# Antibody mutations against a bacterial thiamine-binding protein domain

The target is a bacterial thiamine-binding protein domain-containing protein.

Target sequence: MSAVLDFSIFPLDKGVSLSAYVARAIRIVKESGLPYVFSPMSTSVEGEWDEVLALVTRCKDELAKDCDRIHVAIRVDWRDGPGGRLSAKVKSVEEKL

Starting antibody Fv, numbered sequentially along each chain: VH: QVQLVQSGAEVKKPGSSVKVSCKASGGRFFSPNTSWVRQAPGQGLEWMGWISLIVGKINYAQKFQGRVIITADESSNTAYMELNSLKSEDTAVYYCAKRRVDDDDDDDVVGFVGGLIWGQGTMVTVSS VL: DIVLTQTPLSLPVSLGDQASISCRSSQSHLDEFGELSLHWYLQKPGQSPKLLIYKVSDRDSGVPDRFSGSGSGTDFTLKISRVEAEDLGVYFCSQYVDRYRITFGAGTKLELK

Predicted starting complex, target first:
Amino acid sequence: MSAVLDFSIFPLDKGVSLSAYVARAIRIVKESGLPYVFSPMSTSVEGEWDEVLALVTRCKDELAKDCDRIHVAIRVDWRDGPGGRLSAKVKSVEEKL
Amino acid sequence: QVQLVQSGAEVKKPGSSVKVSCKASGGRFFSPNTSWVRQAPGQGLEWMGWISLIVGKINYAQKFQGRVIITADESSNTAYMELNSLKSEDTAVYYCAKRRVDDDDDDDVVGFVGGLIWGQGTMVTVSS
Amino acid sequence: DIVLTQTPLSLPVSLGDQASISCRSSQSHLDEFGELSLHWYLQKPGQSPKLLIYKVSDRDSGVPDRFSGSGSGTDFTLKISRVEAEDLGVYFCSQYVDRYRITFGAGTKLELK
């Protein structure tokens, strides 16, 4: 079973300079060891349903240490079947270019 | 680069327990994701289990289910493996290992790249 | 369960020989990245295993080009074009069964005749 979760996270109480806060969240994504793609607008992660949701929760908890209001947008595609879908989705589009 | 440093060699009696520690240090990447593998003298490598605190998962090899306890402490960057009810056939070198993380900027998908970084090993001898 | 079968278990060589080690997997399996997760390690006496080849054919940093990996499906091969004294030891293949579980081959001891 496989979930591909795409999310964006940033504080709403810190003005326009957000890259340091986003970097703290992405550090946690990297440390999870789950396959991920970091993009300008969002981050995609693949794992089991519970794993990807726990990861986003940890990212929010990290920012909550010093942020009073946090925006999180989440989109999940779940499928019964094998993993490796994150890389396969990118490769399928690239092959059709 | 991350280094894994394990606790020292131990000599144990049958029926007792052992707890081996594995501290991650060095490099910029820390992960409490740790596998445990043992190797009896002159034998192959045997996977025992795995833990990740970030995703809240623990998995044990069926052979060790009920005898092994794997834990981790995020604040000290240390993982632990405890093996209970020791027998003479548990005499082995016990390794901690973690999957390598490659953050090559050119890859479309980043994460565990494959292969393991290994600790130096901990000799556990079980003799009466 | 996935079982890795290595052959031979012992490989006596002279320095300068070519060497070939086989690893056969009981099942074809792709990891969560969609890659064959077949890896090769060398364990020298008294040392922990060290990675040589990952994802079937990719050499780890600092591994000499006399080492090459190949294979597909269930059949994989590690070749050493000219054996040097530093190459002696036990070679293991490994594969992830899933994200959590790892299986190892029994090992191949590369030793002098």

Every structure and binding effect here is a model's plausible estimate, and none has been measured.

## CDR-L1 and CDR-H3

We begin with VL D31T in CDR-L1, which leaves predicted affinity about the same. The aspartate only grazes target G83, and threonine finds no steady partner. The starting design remains our parent sequence.

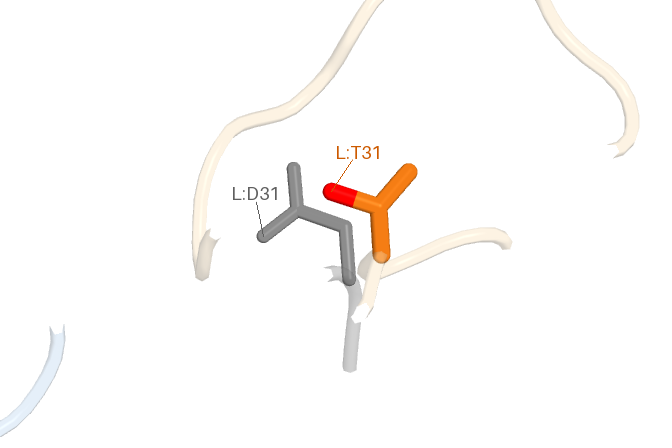
VL D31T, with the old side chain gray and the new one orange; target residues, blue in these close-ups, are too distant to appear here. In every panel, a dashed line is a polar contact in that particular model; the discussion ignores those that don't recur across predictions.

With VH V110G in CDR-H3, the modelled interaction gets stronger. Glycine gives up valine's packing against target Y36 but keeps the backbone hydrogen bond to it. New backbone bonds join VH D108 to target F38 and VH F112 to target G33, while VH D108 moves away from the like-charged target E94. Glycine's flexibility probably lets the loop settle along the target's strand. This mutant becomes the parent sequence.

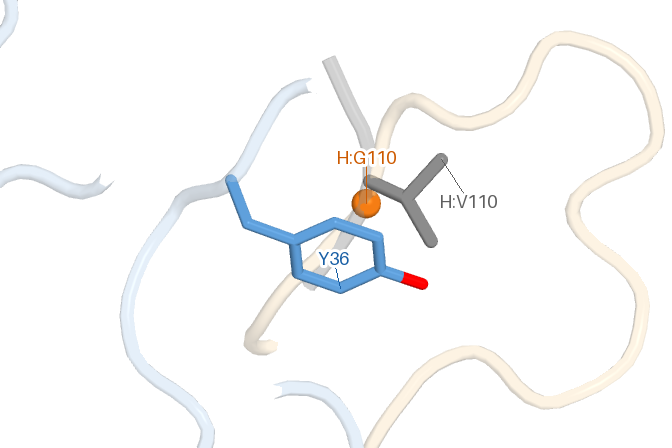
VH V110G beside target Y36.

VH D102S, in the same loop, makes little difference to predicted affinity. Either side chain only brushes target Y36, so the charge seems dispensable. We keep the aspartate.

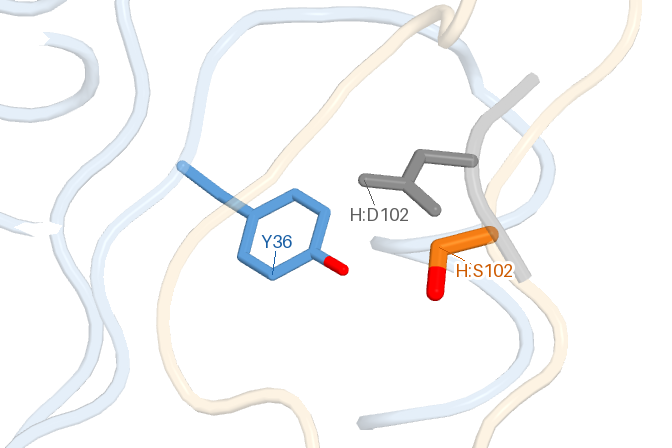
VH D102S near target Y36.

## The helix around target E31 and the neighbouring strand

VH F29Y in CDR-H1 is about as good a predicted binder as the parent sequence. Phenylalanine rests against target R27, and tyrosine reaches target E31 too, without evident benefit. We set this mutant aside.

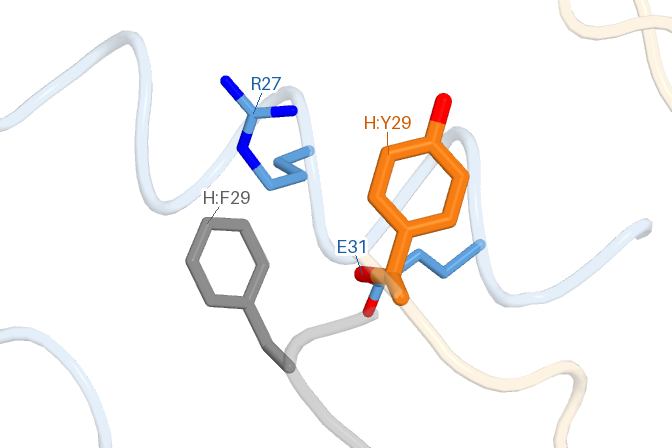
VH F29Y with target R27 and E31, the old binder laid onto the new pose.

The same mutation returns in VH F29Y/P32A/D108T, and predicted affinity increases. Tyrosine now hydrogen-bonds to target E62, and alanine loses proline's faint contact with target E31. Threonine keeps the backbone bond to target F38 while shedding a negative charge. Target E31 also gains a salt bridge with VH K98 and packing from VH V101. Since F29Y alone was neutral, the gain presumably involves its companions, though we cannot say which. All three go forward.

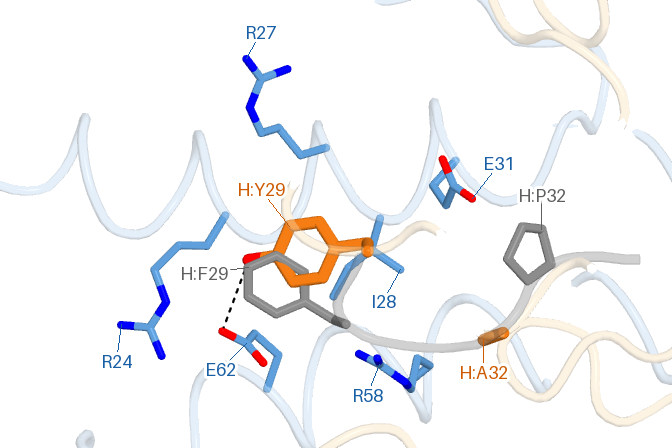
VH F29Y/P32A with target residues including R27, E31 and E62.

Combining VH Y29F/V101L with VL R99S gives a poorer predicted binder. Phenylalanine lacks the hydroxyl that bonded to target E62, while leucine still packs against target E31. In CDR-L3, serine loses arginine's salt bridge to target E51 and its packing on target L34. The bridge between VH K98 and target E31 also disappears. These lost polar contacts are plausible causes, but none is isolated. The parent sequence stands.

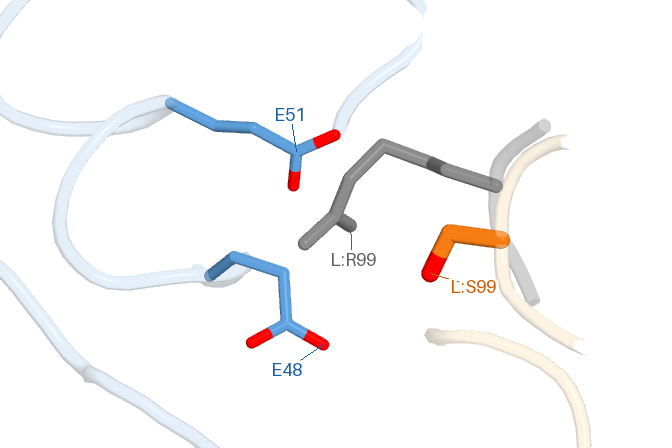
VL R99S with target E48 and E51, the old binder laid onto the new pose.

For VH G110L, predicted affinity decreases. Leucine lies against target S87 and loses the backbone bond to target Y36, while VH F112 lets go of target G33. A bulky side chain apparently pulls CDR-H3 off the strand, so glycine stays.

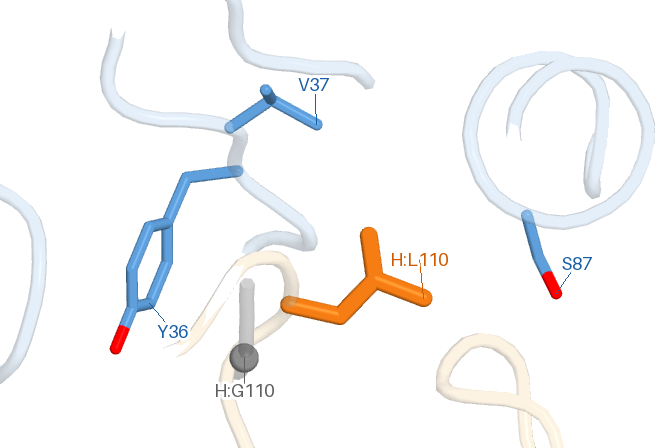
VH G110L with target Y36, V37 and S87.

The modelled interaction is essentially unchanged by VH R28K in CDR-H1. Arginine has no steady contact in this pose, and lysine, also positive, merely skims target R27. We retain arginine.

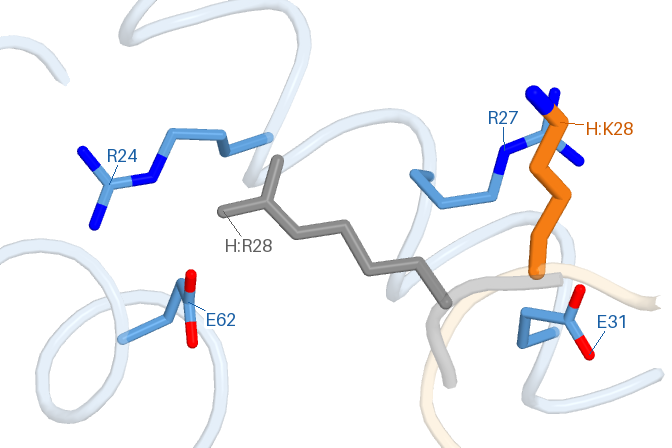
VH R28K near target R24, R27, E31 and E62.

Nearby, VH F30S is neither a better nor a poorer predicted binder. Ring and hydroxyl alike hardly reach target E31, suggesting that the ring contributes little. The mutation is not adopted.

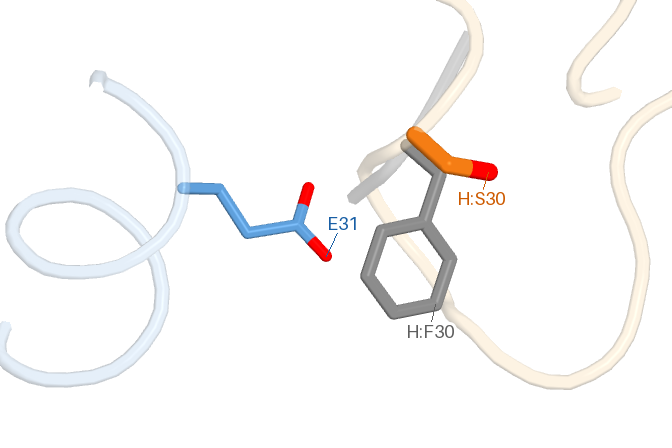
VH F30S beside target E31.

## The acidic patch and the strand edge

Predicted affinity holds level with VL Y100R in CDR-L3. Tyrosine's hydrogen bond to target E51 gives way to salt bridges with target E48 and E51. Arginine suits this acidic patch, but the backbone bond from VH F112 to target G33 is lost, perhaps offsetting any gain. Tyrosine stays.

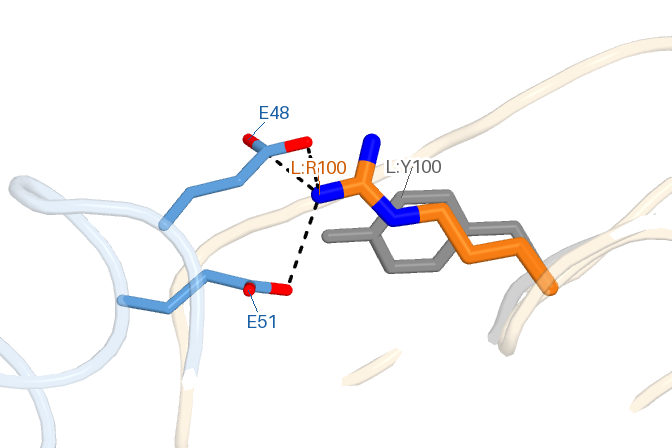
VL Y100R facing target E48 and E51.

The modelled interaction gets weaker with VH Y29S/T108Y/G110V. Serine loses the hydrogen bond to target E62. In CDR-H3, the backbone bonds to target F38, Y36 and G33 vanish, as does the packing of VH V109 on target V37. This fits the idea that bulk disturbs strand pairing, although the mutations share the blame. We discard this mutant.

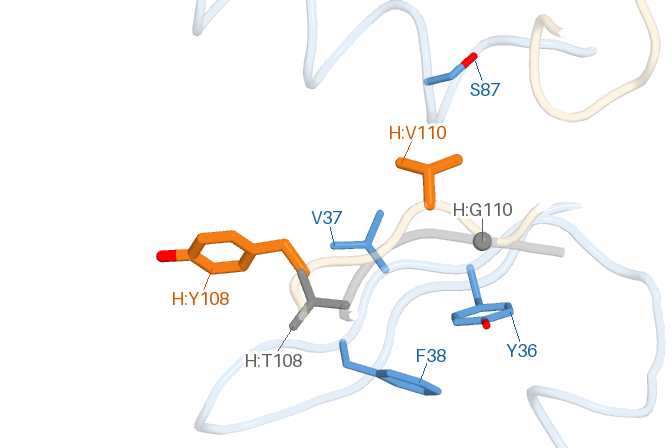
VH T108Y/G110V along target Y36, V37 and F38, with S87 nearby.

## The helix end and the following loop

VH N33R/I54H/V101S is a far poorer predicted binder. In the parent sequence, VH N33 in CDR-H1 hydrogen-bonds to the backbone of target E31. VH I54 in CDR-H2 packs against target E31 and S32, and VH V101 against E31. The mutant has no reliable pose, so we cannot read its contacts. Perhaps this snug site cannot take a long arginine together with the loss of nonpolar packing. None of these mutations is kept.

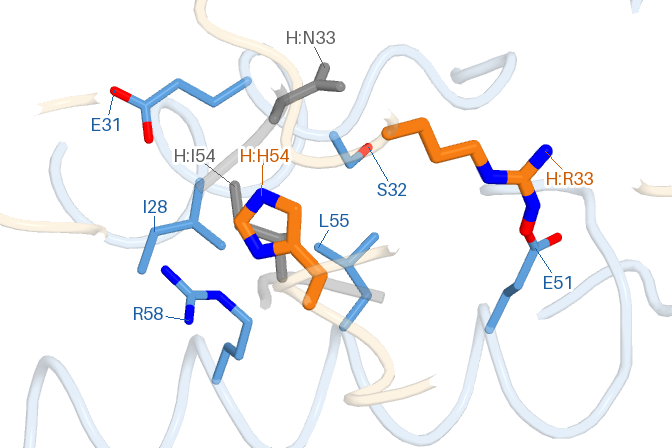
VH N33R/I54H with target residues including I28, E31, S32 and L55.

Predicted affinity increases with VH S52N in CDR-H2. Serine has no steady contact, whereas asparagine hydrogen-bonds to the backbone of target S32. Its longer amide side chain probably reaches a carbonyl left exposed at the helix end. This is our new parent sequence.

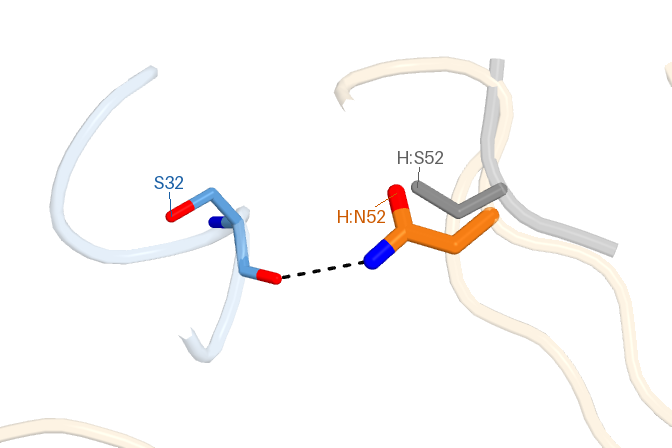
VH S52N beside target S32.

Pairing VH Y29A/F112Q with VL E32K leaves the modelled interaction about as strong. VH Y29 only grazes the target in the current pose, as does alanine. Glutamine loses phenylalanine's packing on target G33. In CDR-L1, lysine gives up glutamate's packing on target P35 and its backbone bond to target S87. VH R28 gains contact with target R27, but the contacts do not really explain the tolerance. The parent sequence is unchanged.

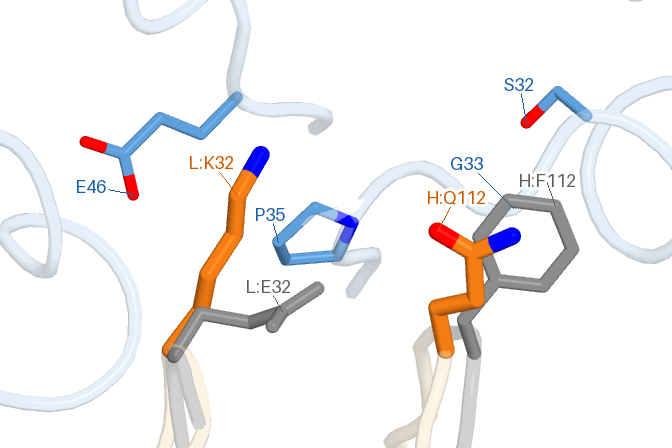
VL E32K and VH F112Q with target S32, G33, P35 and E46.

VH G56R/V109R with VL E32A makes a better predicted binder. In CDR-H2, arginine packs against target A54, where glycine had no steady contact. VH R109 packs on target V37 as valine did, and VL A32 preserves the contacts with target P35 and S87. VH F112 loses its packing on target G33. The added positive charge may suit the target's acidic patches, but no single mutation can be credited. We keep all three.

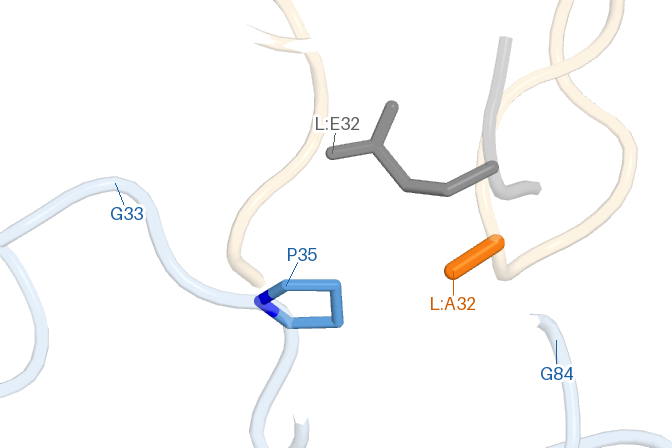
VL E32A with target G33, P35 and G84.

## What this target wants

That mutant is the best overall and a far better predicted binder than the starting design. It carries VH F29Y/P32A/S52N/G56R/D108T/V109R/V110G and VL E32A.

Final sequence: VH: QVQLVQSGAEVKKPGSSVKVSCKASGGRYFSANTSWVRQAPGQGLEWMGWINLIVRKINYAQKFQGRVIITADESSNTAYMELNSLKSEDTAVYYCAKRRVDDDDDDTRGGFVGGLIWGQGTMVTVSS VL: DIVLTQTPLSLPVSLGDQASISCRSSQSHLDAFGELSLHWYLQKPGQSPKLLIYKVSDRDSGVPDRFSGSGSGTDFTLKISRVEAEDLGVYFCSQYVDRYRITFGAGTKLELK

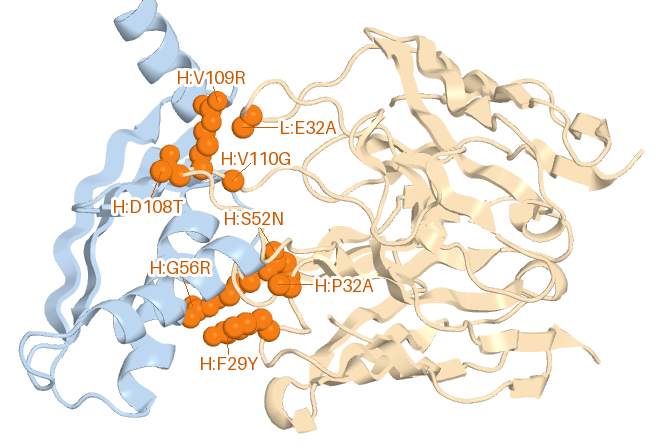
The final complex, with the target pale blue, the binder pale orange and side chains that differ from the start as orange spheres.

The predictions favor a CDR-H3 that pairs its backbone with target Y36 and F38, using glycine at VH 110 and a modest side chain such as threonine at VH 108. At the helix end, they favor asparagines at VH 33 and 52 bonding to the backbone of target E31 and S32, with nonpolar VH I54 and V101 packed alongside.

In the favored design, positive side chains meet the target's glutamates: VH K98 at E31, VH K57 at E48, VL R99 at E51 and VH R28 at E62. VH D103 and E74 answer target R27 and R58, while VL A32 and F33 cover target P35.

The predictions argue against bulk at VH 110 and, less specifically, against combined mutations that strip the contacts around target E31 or E51. An extra salt bridge alone does not guarantee higher predicted affinity.